# Substitutions in a minibinder against the 18 kDa Sin3-associated polypeptide

The target is the 18 kDa Sin3-associated polypeptide from Euphyllophyta.

Target sequence: MSDGGKRQGGRALPPPPRGPPPPPPSRPRLEPVDREKTCPLLLRVFTKIGGHHSMEDFAVRGKEPKDEVQIYTWKDATLRELTDLVKEVAPAARRRNAKLSFAFVFPDKNGRFKVQEVGKTLSYGNGRLDDGKALAELGFEIGDYLDVAIV

Starting minibinder: SSAERRLARRPNVAVNGKGVSEERLRAVKARFEKMLAEAEPGSYNADQLRRIIEHVDEKIEQVRERRRRRRGREEEEQ

This is the structural model for those sequences.
Amino acid sequence: MSDGGKRQGGRALPPPPRGPPPPPPSRPRLEPVDREKTCPLLLRVFTKIGGHHSMEDFAVRGKEPKDEVQIYTWKDATLRELTDLVKEVAPAARRRNAKLSFAFVFPDKNGRFKVQEVGKTLSYGNGRLDDGKALAELGFEIGDYLDVAIV
Amino acid sequence: SSAERRLARRPNVAVNGKGVSEERLRAVKARFEKMLAEAEPGSYNADQLRRIIEHVDEKIEQVRERRRRRRGREEEEQ
């Protein structure tokens, strides 16, 4: 039983069970998806040189930024996989020193779209930064768009 | 083909945008058709795969139509 002062912020874990407990499962670690048997999801990807699109760019349905890329993917897709795919379709992402910032785009409960940064990669990274982070680990939900800033 | 190698290594695939070829789209379609044949009939996955295949077919036709228009203009210029 905790008898210290109250703490706010972050997740509070429950007290461990009696006896030696097994390690709790790591959340948000995702079990690998069997991509040969799991229906993919459609992901709308918007790219911008120099920074993310603003909330206002997504405010009106049907008036999203042009030249979106549509991809089929799975929720275990990592930011490295997505970086390599963006590099196929966006020449700016292929520059030697390019950095990519990933954001999820989704409506809040008031219907206003938010652009929420979730991770960063290097164009020529190899396991660095957030390369190994999967969409699901980063809080992706079906229906979210992906905004990619190429810096 | 190059499109088939990319699909085998990186199953995430763009289905629109510059440089997406009919060859790549047909490889993508074939993969989703195989998944559909193995899916439980009447399941949510089967329904979604059918919609995805229809979407890929639309992209294939868009690429074919662009090619037909380019060929028509080239013949007209002769």

All structures here are computer models, and every effect on binding is predicted from them rather than measured.

## H55S

Binder H55, in the second helix, hydrogen-bonds to target Q70 and Y72 and rests against Y72. What happens with serine there?

The substitution is expected to hurt badly, and the variant cannot be placed reliably on the target. Serine is probably too short to replace either the ring's packing or its hydrogen bonds. The starting sequence remains the working design.

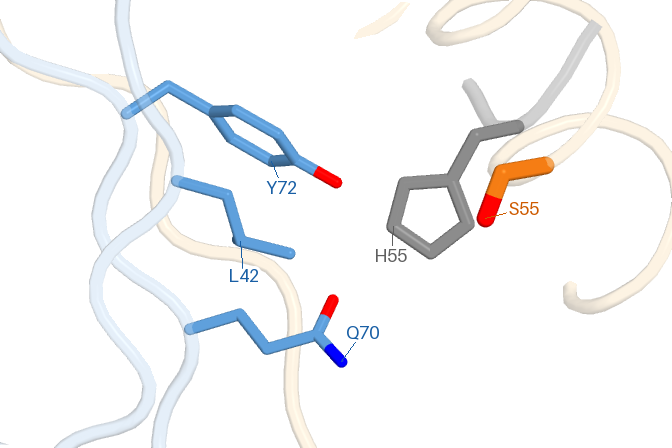
H55S near target L42, Q70 and Y72, with the old side chain gray, the new one orange and target residues blue. Each close-up shows one of several predicted models, with close polar atoms joined by dashes; the text counts only contacts that most of the models share.

## V15I, N16M, R31Y and H55L

On the binder's strand, V15 pairs with target Q70 and lies against Y72, while N16 hydrogen-bonds to the E68 and Q70 backbone. In the helices, R31 grazes target E36 and H55 engages Q70 and Y72. How does a more hydrophobic set fare?

The calculation strongly disfavors it and finds no dependable binding arrangement. Losing the polar groups of N16 and H55 may contribute, but no substitution can be singled out. None is kept.

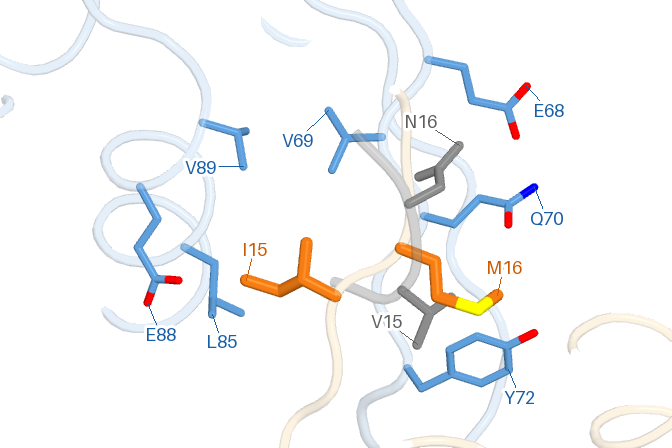
V15I and N16M near target E68, V69, Q70 and Y72.

## N16E

Binder N16 bonds to the backbone of target E68 and Q70 and packs against V69 and Q70. What does glutamate alone do?

This variant is expected to be a weaker binder and is dropped. E16 pairs backbone to backbone with Q70 but leaves E68 and V69. Binder H55 loses its Q70 bond, while N45 gains one to the target's K37 backbone. Negative charge may be unwelcome near target D67 and E68.

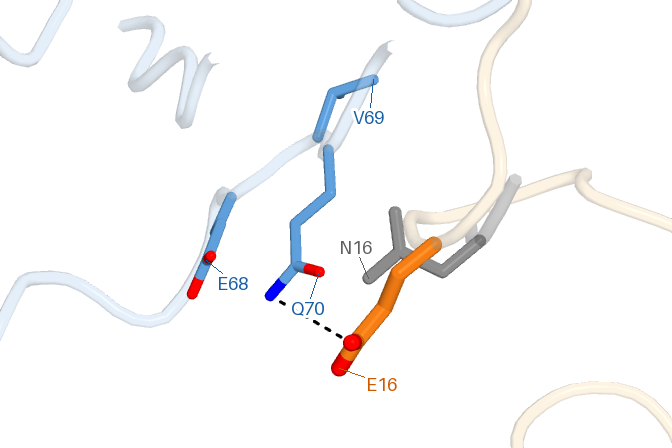
N16E beside target E68, V69 and Q70.

## A14I

A14, on the binder's strand, only brushes target V69, Q70, I71, L85 and V89. Does a larger hydrophobic side chain matter here?

It is predicted to be tolerated, with no real gain, so alanine stays. I14 packs against target I71, L85 and E88, while binder N16 trades its E68 and V69 contacts for backbone pairing with Q70. The gains and losses may cancel.

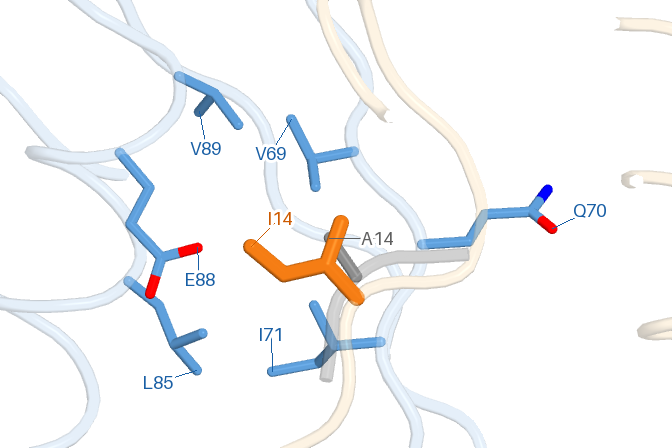
A14I among target V69, Q70, I71, L85, E88 and V89.

## R10L and V15K

Binder loop residue R10 forms a salt bridge with target E88, and V15 sits against Q70 and Y72. What if one charge is removed and another added?

The pair is predicted to be severely damaging and is discarded. The model offers no trustworthy complex. Leucine cannot form the salt bridge, and lysine may suit the Y72 ring less well than compact valine, but their effects cannot be separated.

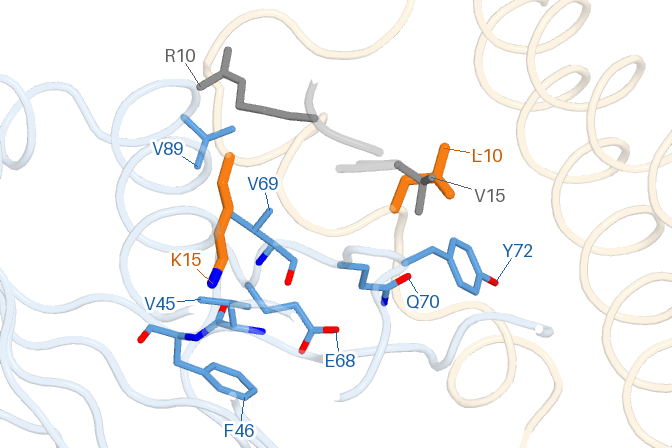
V15K and R10L overlaid on the earlier pose, with target V69, Q70 and Y72.

## N45Q

N45, in the binder's second helix, touches target C39. What comes of lengthening it by one carbon?

Glutamine is expected to hurt, and it is not adopted. Q45 still touches C39, but binder R10 and R24 lose their salt bridges to target E88. The local contacts do not explain that change elsewhere.

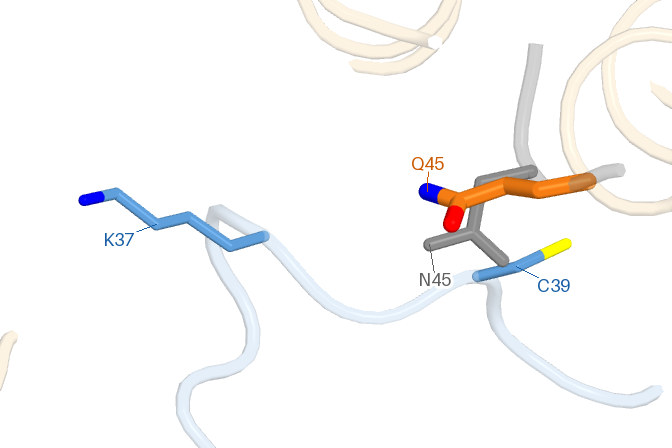
N45Q beside target K37 and C39.

## M35Y and N45V

M35, in the binder's first helix, lies against target E36 and T38, and N45 meets C39. How do tyrosine and valine fare on this loop?

Together they are heavily disfavored by the calculation, which settles on no convincing pose. A rigid ring may crowd the loop, and valine tends to destabilize helices. Either could be responsible, and both are dropped.

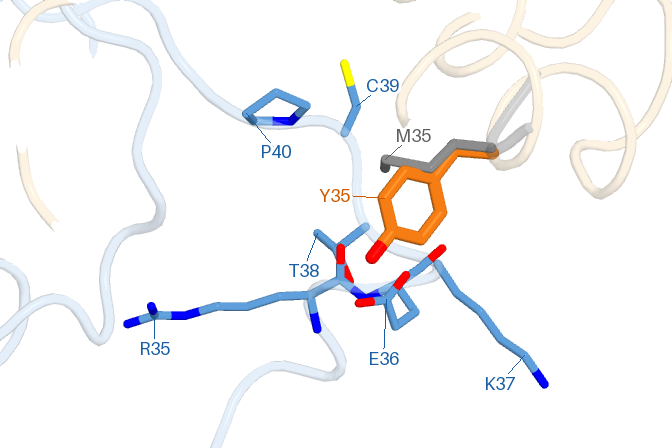
M35Y overlaid on the earlier pose, with target R35 through P40.

## M35F

What if binder M35, against target E36 and T38, becomes phenylalanine with nothing else changed?

The variant is expected to be a far weaker binder, again without a reliable placement. Both aromatic replacements are consistent with a site that needs methionine's slim, flexible chain. The working design is unchanged.

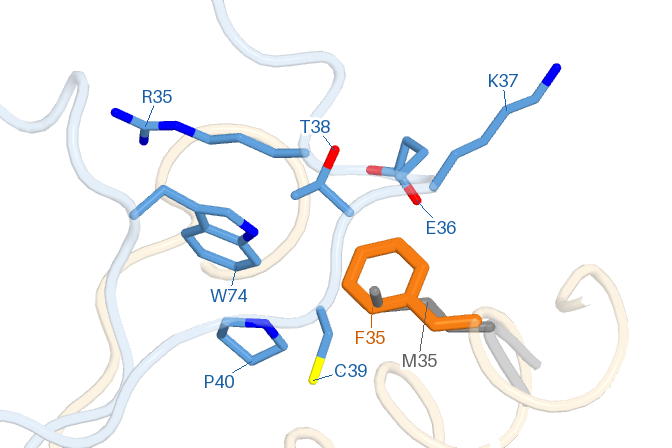
M35F overlaid on the earlier pose, with target R35 through P40 and W74.

## R31L and Q48K

Binder helix residues R31 and Q48 only skim target E36 and C39, respectively. What do leucine and lysine bring?

They are predicted to be damaging and are left behind. L31 has no lasting target contact, while K48 packs against C39. Binder R10 moves from target E88 to R35 and E36, P11 leaves W74, and N16 loses its E68 bond. These scattered changes point to no clear cause.

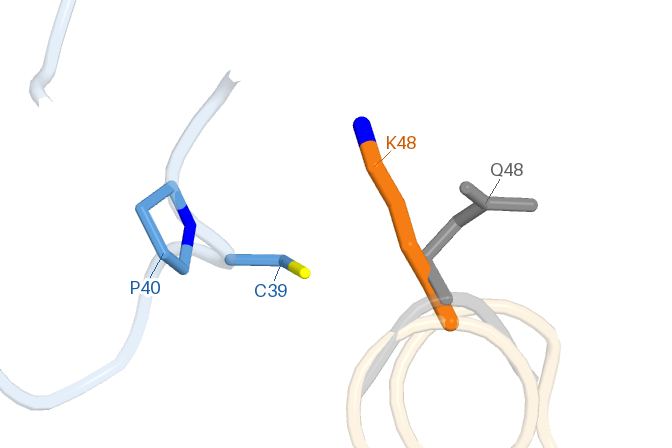
Q48K beside target C39 and P40.

## N12S

N12, in the loop before the binder's strand, hydrogen-bonds to target T73 and packs against T73 and L85. How does a smaller polar residue do?

Serine is expected to help greatly, and this variant becomes the working design. S12 keeps the T73 bond and engages target E81 through both side chain and backbone. Binder R10 exchanges its E88 salt bridge for a backbone bond to target R35, and P11 loosens from W74. The short hydroxyl side chain probably lets the loop settle closer to E81.

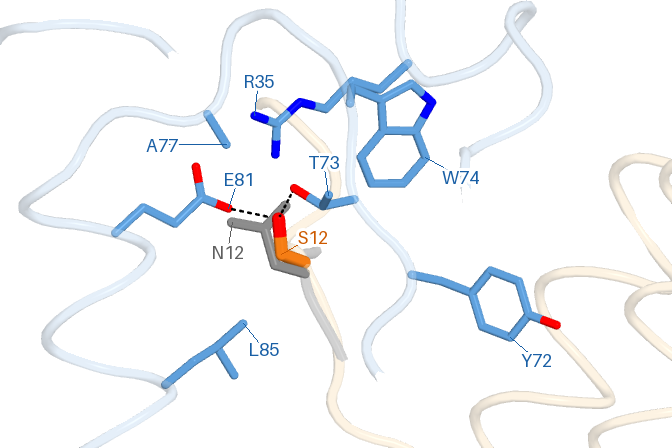
N12S near target T73, W74, E81 and L85.

## K18P

Binder K18, in the loop after the strand, makes glancing contact with target E88 and V89. What does a rigid proline change?

Little difference is predicted, and lysine is retained. P18 merely grazes V89, suggesting that this position contributes little to the interface.

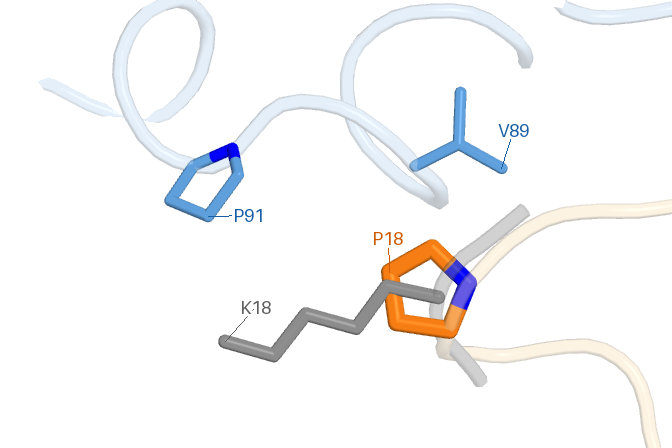
K18P near target V89 and P91.

## N16E and N45F

In the working design, binder N16 bonds to the target's E68 and Q70 backbone, and N45 to the K37 backbone. How do glutamate and phenylalanine combine?

The calculation neither favors nor disfavors them, so they are not carried forward. E16 pairs with Q70, and F45 spreads across target K37, T38 and C39. Binder K18 reaches target P91, while binder E38 approaches the like-charged target E36. Extra packing might offset the glutamate's earlier cost, though the background now differs too.

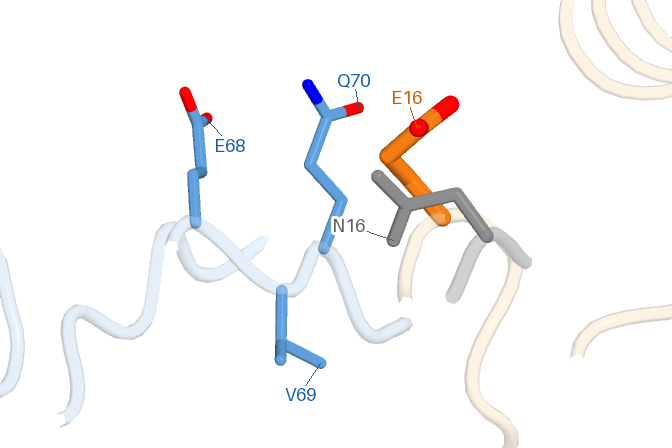
N16E beside target E68, V69 and Q70.

## E4L and P11L

In the binder's opening loop, E4 has no lasting target contact, and P11 lightly touches target R35, W74 and E81. What happens when both become leucine?

This is expected to hurt considerably, and neither is kept. The binder docks differently, with L11 on target Y72 and L4 brushing the R35–C39 stretch and W74. Losing proline's rigidity, or adding hydrophobic surface, may encourage the rearrangement.

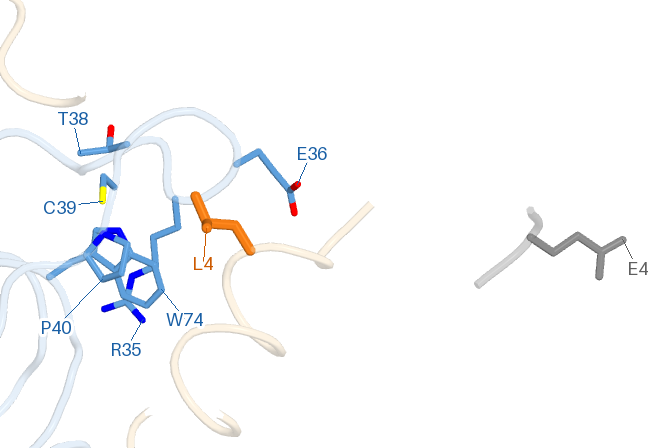
E4L with the earlier binder superimposed, near target R35, E36, T38, C39 and W74.

## R10P and N16K

Binder R10 packs against target R35 and bonds to it through the backbone, while N16 contacts E68, V69 and Q70. How do proline and lysine compare?

The pair is predicted to be advantageous and joins the working design. P10 preserves the R35 contacts and adds packing on E36, and K16 pairs with Q70 just as glutamate did. Proline may steady the loop, and lysine may suit the nearby acidic D67 and E68, but neither is tested alone.

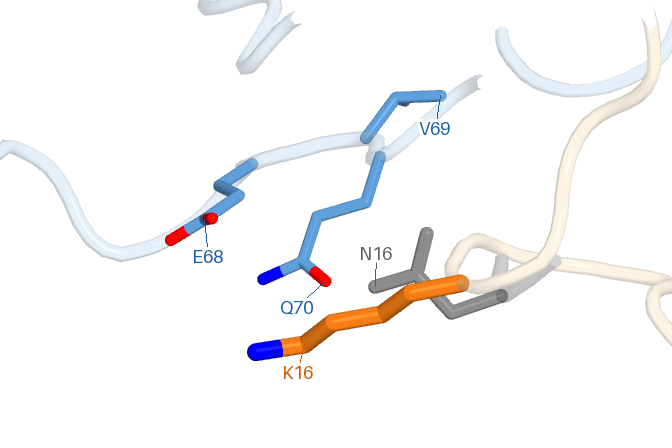
N16K beside target E68, V69 and Q70.

## N45L and Q48R

On the binder's second helix, N45 bonds to the target's K37 backbone and Q48 rests on C39. What is the effect of leucine with arginine?

They are predicted to be tolerated without improving matters, and are set aside. L45 packs against K37 and C39, R48 stays on C39, and binder P10 reaches target W74. The new packing may simply compensate for the lost hydrogen bond.

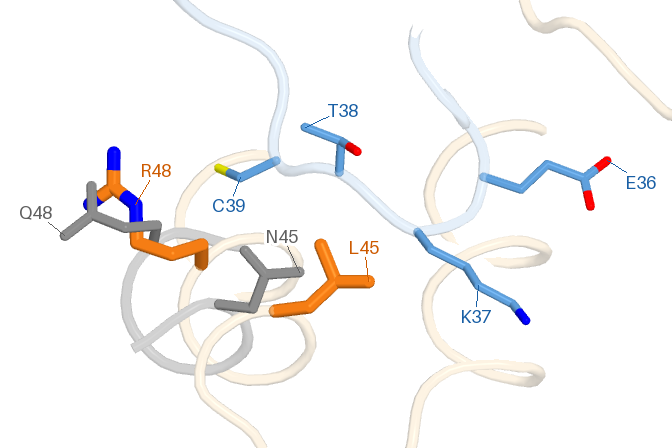
N45L and Q48R near target E36, K37, T38 and C39.

## A8D, R31M, N45L and R51E

Binder loop residue A8 skims target E36, and N45 bonds to the K37 backbone, while helix residues R31 and R51 make no persistent target contact. How does this more negatively charged variant fare?

It is expected to be a stronger binder and becomes the working design. L45 packs against target K37 and C39, binder P10 against W74, and M35 against E36, although binder E38 nears that same acidic residue. D8 only grazes E36, and M31 and E51 stay off the target. L45 brought no net gain alongside R48, so the contacts leave the source of this improvement uncertain.

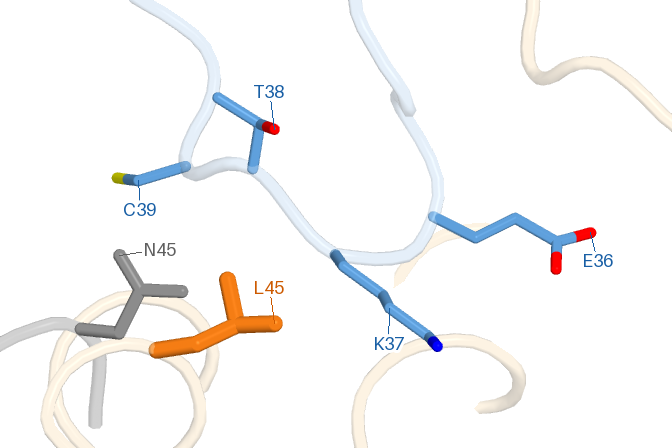
N45L near target E36, K37, T38 and C39.

## F32L

F32, in the binder's first helix, packs against target P40 and Y72. Can leucine take its place?

The substitution is predicted to be highly damaging, so phenylalanine stays. L32 maintains no target contact. It probably lacks the reach and flat face needed to meet the proline and tyrosine rings.

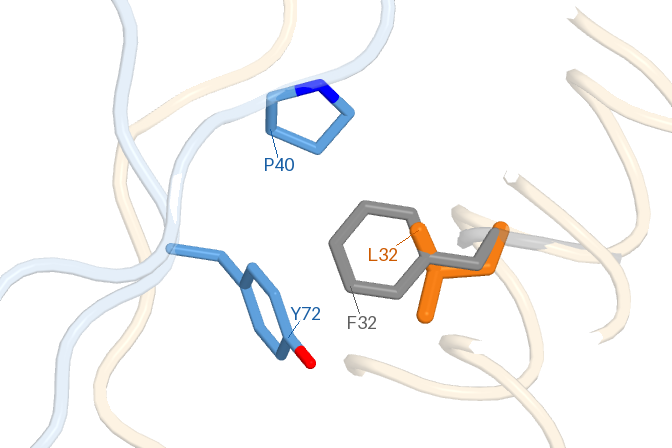
F32L beside target P40 and Y72.

## K18P in the updated design

Binder K18 now forms a salt bridge with target D67. What does proline do in this setting?

It is again predicted to be roughly neutral and is not adopted. P18 only brushes target V69 and V89, so the salt bridge appears to be worth little.

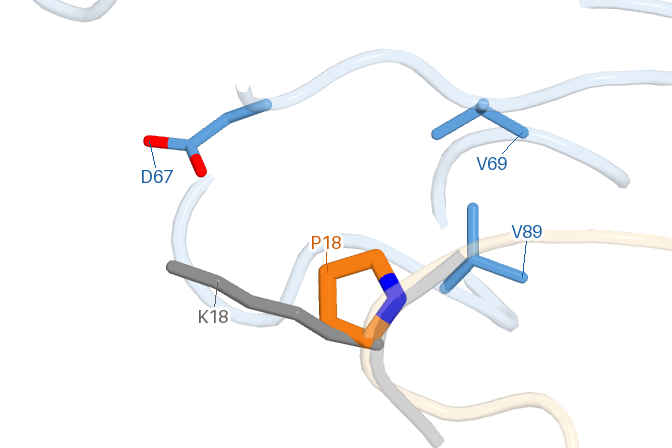
K18P near target D67, V69 and V89.

## R9L, P10L, R24I and F32H

Binder R9 forms a salt bridge with target D76 and lies against R35, and P10 contacts R35, E36 and W74. R24 grazes E88 and V89, while F32 covers P40 and Y72. What follows when they all change?

The calculation strongly disfavors this variant, and it is discarded. The binder shifts: L9 loses contact, L10 keeps only W74, I24 lands on target P40 and H32 on L41. Binder L25 and V28 move onto the Y72 and P40 surface, and S12 loses its T73 contacts and its backbone bond to E81. Replacing F32 plausibly contributes, given the leucine result, but the other substitutions may too.

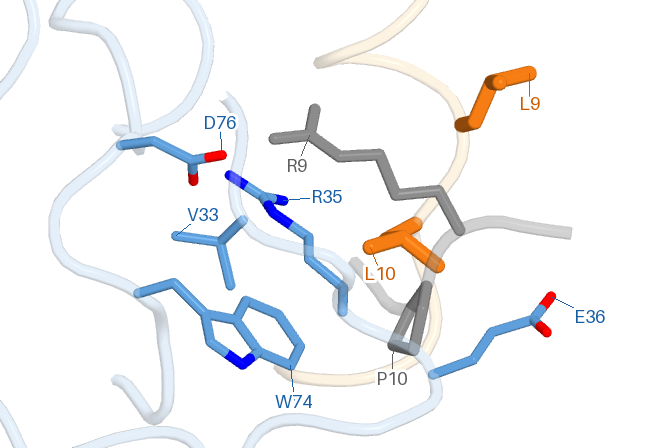
R9L and P10L near target V33, R35, E36, W74 and D76.

## The resulting design

The best design carries A8D, R10P, N12S, N16K, R31M, N45L and R51E. It has a confidently modeled interface and is expected to be a much stronger binder than the start.

Its sequence: SSAERRLDRPPSVAVKGKGVSEERLRAVKAMFEKMLAEAEPGSYLADQLREIIEHVDEKIEQVRERRRRRRGREEEEQ

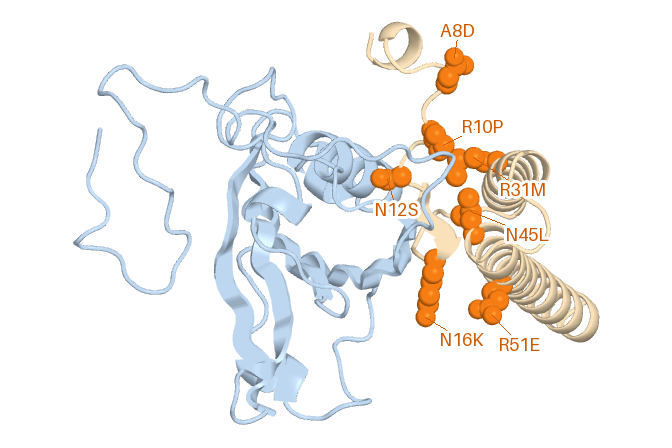
The final complex, with the target pale blue, the binder pale orange and side chains that differ from the start as orange spheres.

## What this target wants from a binder

The predictions favor a binder strand, here V13 through K16, that pairs with the target's backbone at Q70 and Y72. Binder V15, F32, I52 and H55 gather around target Y72, with F32 and I52 also covering P40. Position 32 appears to need a large hydrophobic ring, and position 55 a residue that can both pack and hydrogen-bond.

The clearest single gain comes from a small hydroxyl side chain at binder position 12, bonding to target T73 and E81. Proline at 10 and lysine at 16 are favored together. Along the target's E36–C39 loop, flexible methionine is preferred at binder position 35, and leucine is accommodated at 45.

The calculations argue against aromatic residues at 35, shrinking F32 or H55, and, less firmly, glutamate at 16 or glutamine at 45. Extra contacts alone promise little: neither isoleucine packing at 14 nor the K18 salt bridge makes an appreciable predicted difference.